# Minibinder design against an electron transfer flavoprotein domain

The target is the electron transfer flavoprotein alpha/beta-subunit N-terminal domain-containing protein from Betaproteobacteria.

Target sequence: MDIAVLISGVADPKWPLPHELSVASLQIHAARYAALSPFDEAALELALALRDANPDIRITTLVAADDALTRRVAGWRPDTVCRVDLETIARWDGAAVAVALAQALLERAPEASLVLVGREFGDYDDGSVPAALALALEMTYVPLALNVRRQAEGFAALRQGPGALERVQLSAPVLLGATNDPGNRLRHPLMKNVMLSKKAVFEVLQAASSAPCGVLRLDTVAPAQAPVRRADCEWLEGSPEQKARALAQVLMAAAAT

Starting binder: MSPIQKEMIKLARLLPQFLVDFSRYSRDNGEDPEETEEIMSIVEKLVNERLKELEAEYEREKR

A model of the two together, with the target as the first chain:
């Protein structure tokens, strides 16, 4: 049985800043020094635990980050580890990210019965990428998953529901959006496996931009939630430039505190 | 890390999150997609100009 894990990476908050600070150097530095998010860690642990209980499972892990994070992930010994280069994709465009990830999965794990991803895919995602990805793959989507077990016909998962935990029975293929929990805390890698990963060479999949997935309205995939309504509506008035200037000032003021 | 560097990092992280939130808010409320894209492009330009100003200030302070 084949399963897949997607790793987003996030900017490492403990990273030492570049010697010369610029917009370009910060963007390059952030792109080079990714860390696992808590949701990436949960998704990987769920896969490892599932294989521990079912030794015939093969894990394909796609890391949409730099070579260094890909190498770190290889220390946990998924059966296959590939890097996905999303350089040509706007990371804040959840639909474009989802299409690129779906293409990478169809290329490297076309027979995956289970896809595991963090409930948020990277620094720019509010939770829309996992849902859009499941739609693109025509898979059942289960958000807020805490664990998963193999059954004779598919999977059983525990998820965080409104006010209670829910047990769900799932038919393959399925995509789970993992959320972090003490029960799915990522294990420490074995030192020998970390040392072996230092010399590994990883295949890099280039994202094909613009697969015509069609114009999907993302509001039809996830429950629509209005953003936190701002009490001050001043930034909604005037020309596009006037609106943009008011919004930029809000961001600049927030950064200055 | 200096206060200027801290401000640059905060601003660089706030911009992408804003772009995601604003795009979703505008779609959910039926705003004009062309105007939404124009506003987002201008916000990005203004924030990047501010980051360049902070960079220049940091270089002066470092000397």
């Amino acid at each position: 049985m084949d399963i897949a894990v997607l790793i987003s990476g996030v900017a490492d908050p403990k990273w030492p800043l570049p010697h010369e600070l610029s917009v370009a150097s910060l963007q390059i530095h952030a792109a080079r020094y990714a860390a696992l998010s808590p949701f990436d860690e949960a998704a990987l642990e769920l896969a490892l635990a599932l294989r521990d209980a079912n030794p015939d499972i093969r894990i394909t892990t796609l890391v949409a980050a730099d070579d260094a994070l890909t190498r770190r992930v290889a220390g946990w010994r998924p059966d296959t580890v590939c890097r996905v280069d999303l350089e040509t994709i706007a990371r804040w465009d959840g639909a474009a990210v989802a299409v690129a990830l779906a293409q990478a999965l169809l290329e490297r794990a076309p027979e995956a019965s289970l896809v595991l991803v963090g409930r948020e895919f990277g620094d720019y995602d509010d939770g829309s990428v996992p849902a859009a990805l499941a739609l693109a793959l025509e898979m059942t989507y289960v958000p807020l998953a805490l664990n998963v077990r193999r059954q004779a016909e598919g999977f059983a998962a525990l998820r965080q529901g409104p006010g209670a935990l829910e047990r769900v029975q799932l038919s393959a293929p399925v995509l789970l959006g993992a959320t972090n929990d003490p029960g799915n805390r990522l294990r420490h890698p074995l030192m020998k496996n970390v040392m072996l990963s230092k010399k590994a060479v990883f295949e890099v999949l280039q994202a094909a931009s613009s697969a015509p997935c069609g114009v999907l309205r993302l509001d039809t995939v996830a429950p629509a939630q209005a953003p936190v309504r701002r009490a001050d509506c001043e930034w909604l008035e005037g020309s596009p430039e006037q609106k943009a200037r008011a919004l930029a000032q809000v961001l600049m003021a927030a950064a200055a505190t | 890390m200096s206060p200027i560097q801290k401000e640059m990092i905060k601003l660089a992280r706030l911009l992408p999150q804003f772009l995601v939130d604003f795009s979703r808010y505008s779609r959910d409320n039926g705003e004009d997609p062309e105007e939404t894209e124009e506003i987002m492009s201008i916000v990005e330009k203004l924030v990047n100009e501010r980051l360049k100003e902070l960079e220049a200030e940091y270089e002066r302070e470092k000397r």

All structures and binding outcomes here are computed, not measured.

## Round 1: Tyr25 to Val, Leu46 to Met, Asn48 to Tyr, Arg50 to Ile

Problem: Explain whether this variant gains or loses affinity compared with the starting binder.

Solution: It is predicted to lose much affinity, so the starting binder remains the incumbent. Originally, binder Leu46 rests against target Arg245 and Ala248, and binder Arg50 against target Met252. Disturbing these contacts may matter, but the variant cannot be placed reliably.

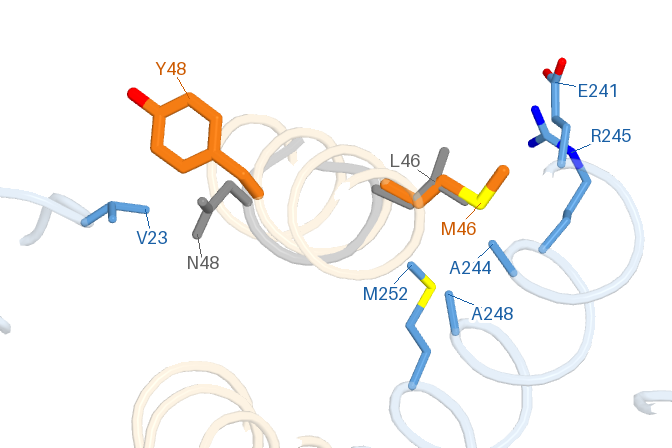
Leu46 to Met and Asn48 to Tyr, overlaid on the earlier pose, with old side chains gray, new ones orange and target residues, including Arg245 and Ala248, blue. In every panel, a dashed line is a polar contact in that particular model; the text counts only contacts that most of the models share.

## Round 2: Glu7 to Gln, Pro16 to Asp, Glu55 to Gln

Problem: Are these replacements a good or bad idea for binding?

Solution: Neither, really. Predicted binding holds steady, and the incumbent stays. Although the pose shifts, binder Asp16 still meets target Tyr124, and binder Gln7 still meets target Ala255 and Ala256, suggesting that these alanines need no charged partner.

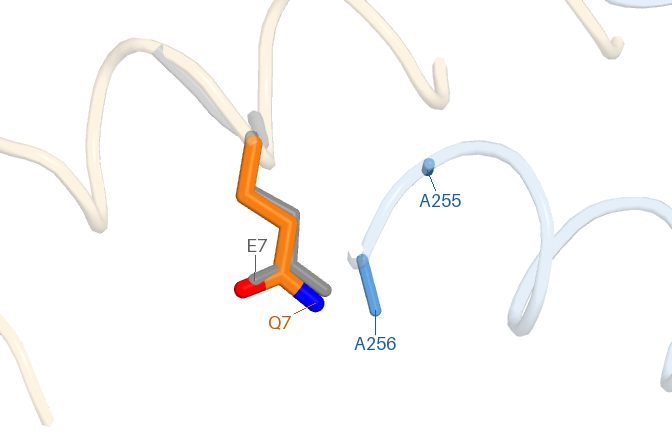
Glu7 to Gln beside target Ala255 and Ala256.

## Round 3: Arg13 to Tyr, Leu19 to Ile, Leu51 to Tyr, Glu59 to Asp

Problem: Do these replacements leave binding intact?

Solution: Yes, and they improve predicted binding, making this variant the incumbent. Binder Arg13 only grazes the target, whereas Tyr13, in a different pose, lies against target Asp126, Gly127 and Ser128. A flat ring plausibly suits the backbone around a glycine. Binder Ile19 gains contact with target Pro162, while binder positions 51 and 59 still lack steady partners. No replacement earns sole credit.

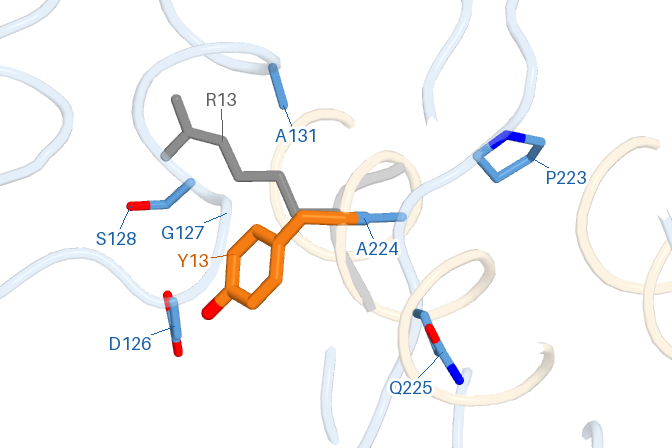
Arg13 to Tyr beside target Asp126, Gly127 and Ser128.

## Round 4: Leu15 to Ile, Phe18 to Leu, Val47 to Asn, Asp59 to His

Problem: Explain whether this variant gains or loses affinity against the incumbent.

Solution: Neither; modelled affinity is conserved, and the incumbent stays. Binder positions 18 and 47 loosen their hold on target Leu251, and binder Leu14 and Phe22 lose contacts. Perhaps in compensation, binder Ile15 and Val43 reach target Leu251 and Leu247, respectively.

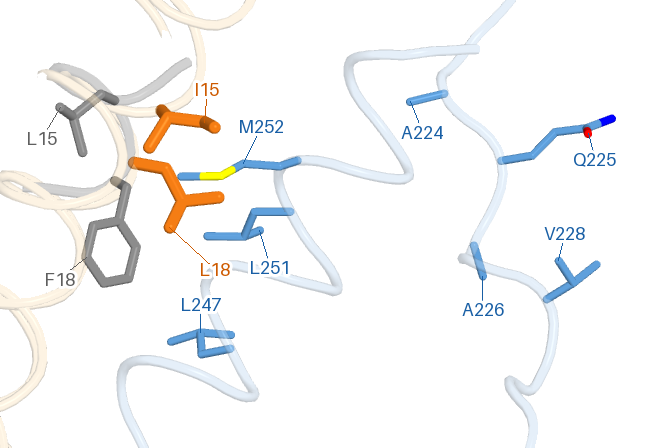
Phe18 to Leu and Leu15 to Ile near target Leu247 and Leu251.

## Round 5: Ile9 to Asp, Tyr51 to Phe, Glu55 to Asp

Problem: Good idea or bad idea for binding?

Solution: Bad idea; predicted binding drops sharply, and the variant is discarded. Binder Ile9 covers target Ala131, Ala132 and Leu135, but Asp9 leaves that patch as the pose changes. A charge probably suits this nonpolar surface poorly. The other two positions have no steady contacts before or after.

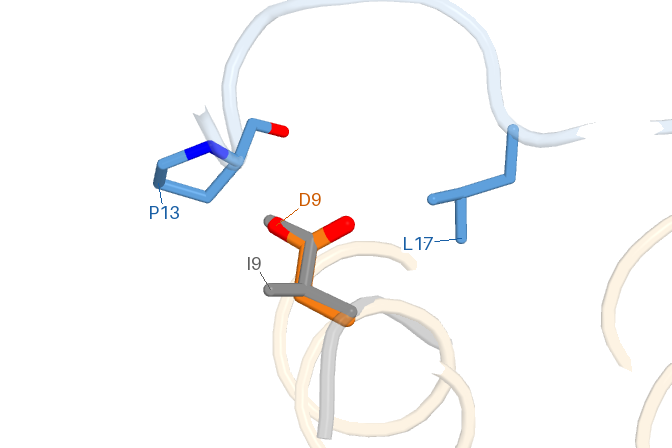
Ile9 to Asp with target Pro13 and Leu17.

## Round 6: Glu38 to Gln, Ser41 to Arg, Ile42 to Leu

Problem: Does this combination leave binding intact?

Solution: Yes, and predicted binding improves greatly, so this becomes the incumbent. Where binder Ser41 merely brushes target Pro162, the longer Arg41 lies against it and forms a salt bridge with target Glu166. Binder Gln38 retains target Pro240, and binder Leu42 retains target Glu241 and Ala244. The bridge is a likely contributor, though it is not tested alone.

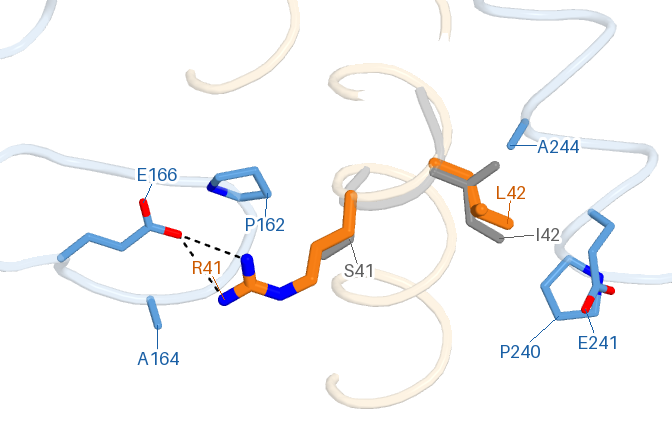
Ile42 to Leu and Ser41 to Arg near target Pro162, Glu166 and Ala244.

## Round 7: Arg41 to Leu, Glu44 to Phe, Arg50 to Val

Problem: Explain whether these replacements raise or lower affinity.

Solution: They lower predicted affinity steeply and are dropped. In the incumbent, binder Arg41 and Glu44 form salt bridges with target Glu166 and Arg159, respectively. Nonpolar side chains cannot do this, which may explain the loss, although no dependable pose emerges.

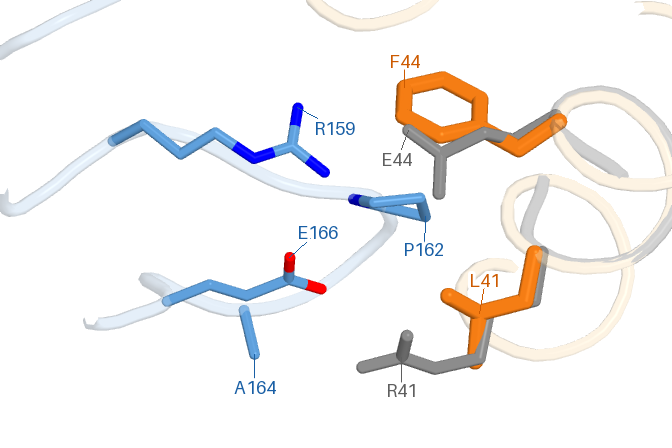
Glu44 to Phe and Arg41 to Leu, overlaid near target Arg159 and Glu166.

## Round 8: Tyr25 to Trp, Glu37 to Asp, Val47 to Ala

Problem: Is this set a good or bad idea for binding?

Solution: Bad idea; computed binding falls far, and the incumbent stands. Shortening binder Glu37 and Val47 might weaken their respective contacts with target Gly163 and Leu251, while binder Tyr25 only skims target Cys233. Without a trustworthy pose, the cause stays unclear.

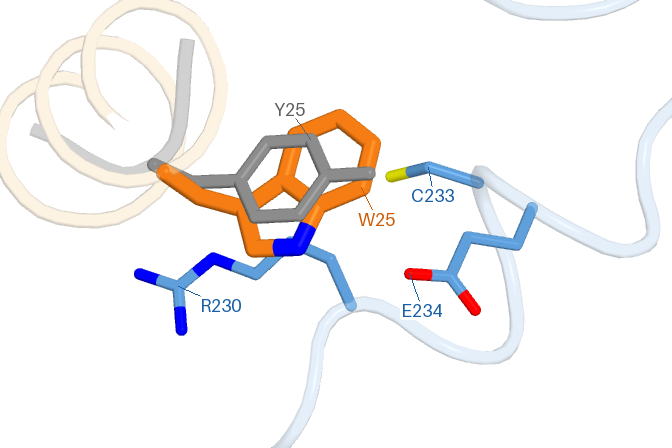
Tyr25 to Trp, overlaid near target Arg230, Cys233 and Glu234.

## Round 9: Ile9 to Leu, Phe22 to Leu, Glu37 to Ala, Arg50 to Lys

Problem: Does binding survive these replacements intact?

Solution: No, predicted binding is badly impaired, and none is kept. Binder position 9 trades target Leu135 for Ala131, position 22 loses target Leu247, and position 37 loosens from target Gly163. Binder Lys50 keeps target Met252, but binder Arg41 loses its salt bridge. Several small losses may add up.

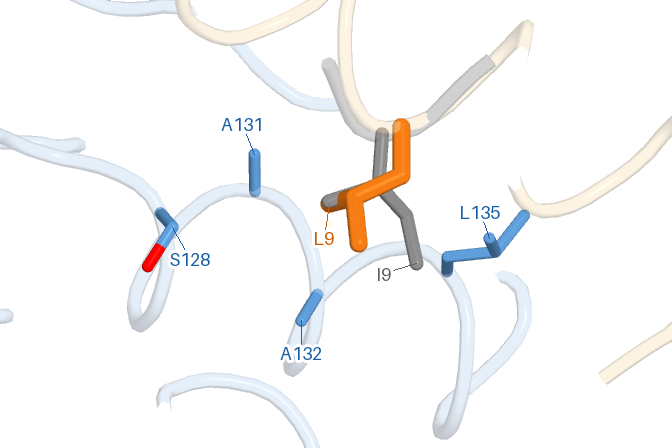
Ile9 to Leu beside target Ala131, Ala132 and Leu135.

## Round 10: Met1 to Ile, Ile9 to Phe, Leu14 to Ile, Phe18 to Asp

Problem: Explain whether this variant gains or loses affinity.

Solution: It is expected to lose heavily and is set aside. Its pose is uncertain, but binder Asp18 would put a charge where phenylalanine meets target Leu247 and Leu251, and binder Phe9 might crowd target Ala132 and Leu135.

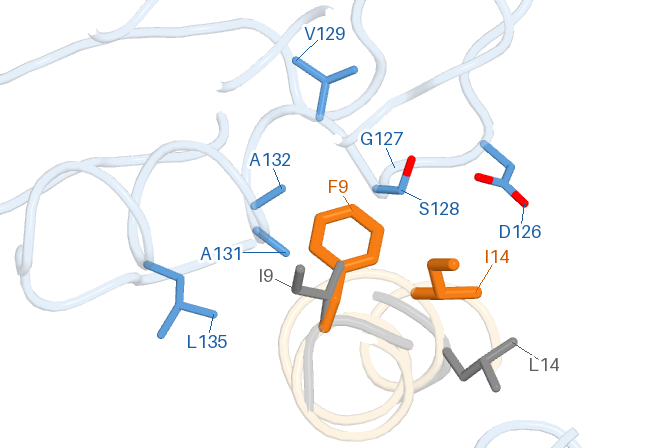
Ile9 to Phe and Leu14 to Ile, overlaid with target Ser128, Ala132 and Leu135.

## Round 11: Pro16 to Arg, Val20 to Ile, Tyr25 to Asp

Problem: A good or a bad idea for binding?

Solution: Bad idea; modelled binding plunges, and the incumbent stays. Binder Pro16 and Val20 both sit on target Leu144. In the shifted pose, binder Arg16 meets target Ile28 instead, while binder Ile20 and Asp25 lack steady partners. Binder Gln5 and Ile9 also leave target Leu135, suggesting widespread disruption of nonpolar packing.

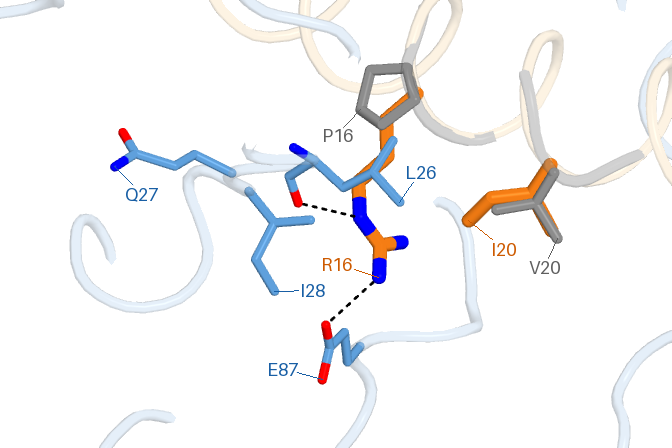
Pro16 to Arg and Val20 to Ile with target Leu26, Gln27 and Ile28.

## Round 12: Lys10 to Tyr, Glu44 to Lys, Leu46 to Tyr

Problem: Do these replacements leave binding intact?

Solution: No, they severely impair predicted binding and are rejected. No reliable pose shows why. Binder Tyr10 may forfeit lysine's hydrogen bond to the backbone of target Thr257, binder Lys44 may repel target Arg159, and binder Tyr46 may crowd target Ala248.

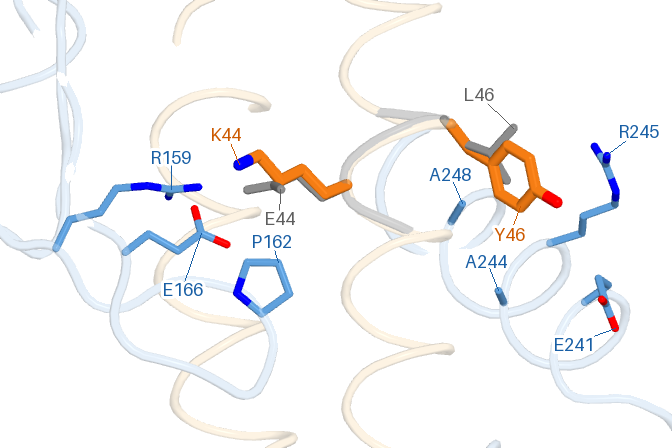
Leu46 to Tyr and Glu44 to Lys, overlaid near target Arg159, Arg245 and Ala248.

## Round 13: Phe22 to Leu, Gln38 to Arg, Val43 to Thr

Problem: Explain whether affinity rises or falls relative to the incumbent.

Solution: Predicted affinity falls sharply, so the incumbent remains. The loss comes despite new contacts, including a salt bridge from binder Arg38 to target Glu241. Binder Leu22 again fails to reach target Leu247, and binder Thr43 trades target Ala244 for Leu247, bringing a hydroxyl to a nonpolar surface. These costs may outweigh the bridge.

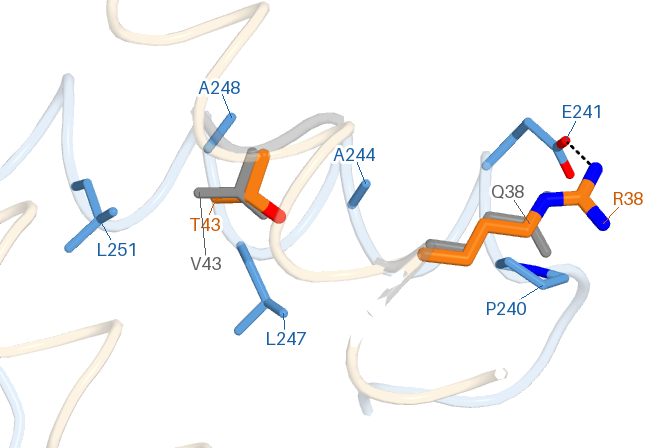
Val43 to Thr and Gln38 to Arg near target Glu241, Leu247 and Ala248.

## Round 14: Glu7 to Asn, Pro16 to Gly, Tyr25 to Leu, Ile39 to Tyr

Problem: Good idea or bad idea for binding?

Solution: Bad idea; predicted binding is much weaker, and nothing carries forward. Binder Ile39 nestles among target Pro240, Lys243 and Ala244, where tyrosine may be too large. Binder Gly16 would lack proline's surface for target Pro143 and Leu144. Both explanations are tentative, since the pose is unresolved.

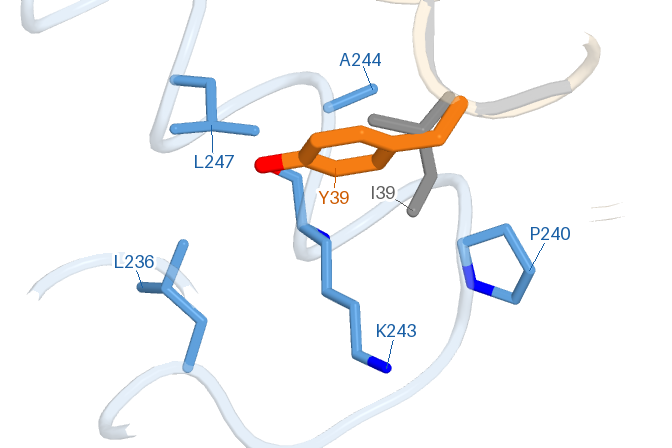
Ile39 to Tyr, overlaid near target Pro240, Lys243 and Ala244.

## Round 15: Gln5 to Glu, Glu7 to Ile, Gln17 to Lys, Phe18 to Leu

Problem: Does this combination leave binding intact?

Solution: No, computed binding suffers greatly, and the incumbent holds. Binder positions 5 and 7 keep their partners, but binder Lys17 loses glutamine's hydrogen bond to the backbone of target Asp126. Binder Leu18 loses target Leu247, and binder Ile19 loses target Leu144. Since round 4 tolerates Leu18 in different company, the hydrogen bond may matter more.

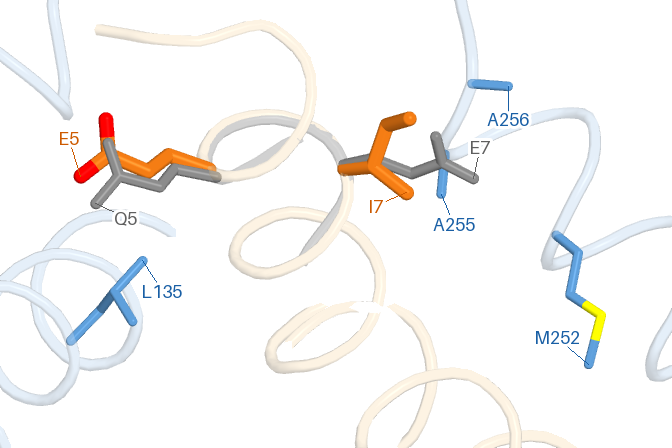
Glu7 to Ile and Gln5 to Glu near target Leu135, Ala255 and Ala256.

## What the predictions favor

The best design combines rounds 3 and 6 and is predicted to bind far better than the starting binder, with a confidently modelled interface.

Final binder: MSPIQKEMIKLAYLLPQFIVDFSRYSRDNGEDPEETEQIMRLVEKLVNERYKELEAEYDREKR

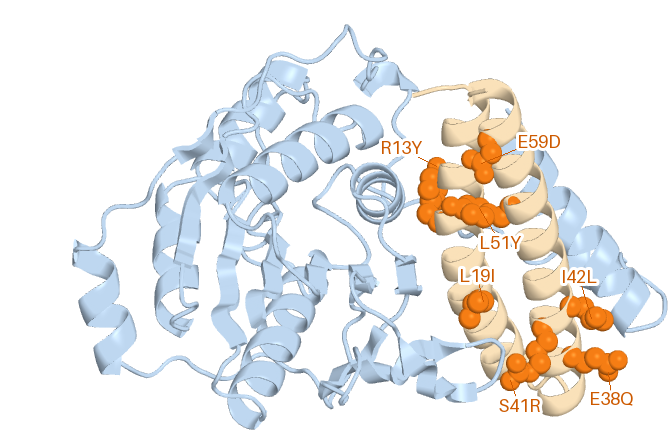
The final complex, with the target pale blue, the binder pale orange and side chains changed from the start as orange spheres.

The predictions favor nonpolar packing along the target helix from Pro240 to Ala256, supplied by binder Leu11, Leu14, Phe18, Phe22, Ile39, Leu42, Val43 and Leu46. Elsewhere they favor branched binder Ile9 on target Leu135, aromatic binder Tyr13 on target Gly127, and compact binder Pro16, Ile19 and Val20 around target Leu144.

The favored polar contacts are hydrogen bonds from binder Lys10 and Gln17 to the target backbone, and salt bridges from binder Glu35, Arg41 and Glu44 to target Lys243, Glu166 and Arg159, respectively.

Because replacements come in groups, warnings about single binder positions are inferences. The predictions discourage charge at 9 or 18, extra bulk at 39 or 46, a smaller side chain at 22, and loss of the charge pairs at 41 and 44. Every variant replacing binder Tyr25 or Arg50 also fares much worse, although their contacts do not establish why.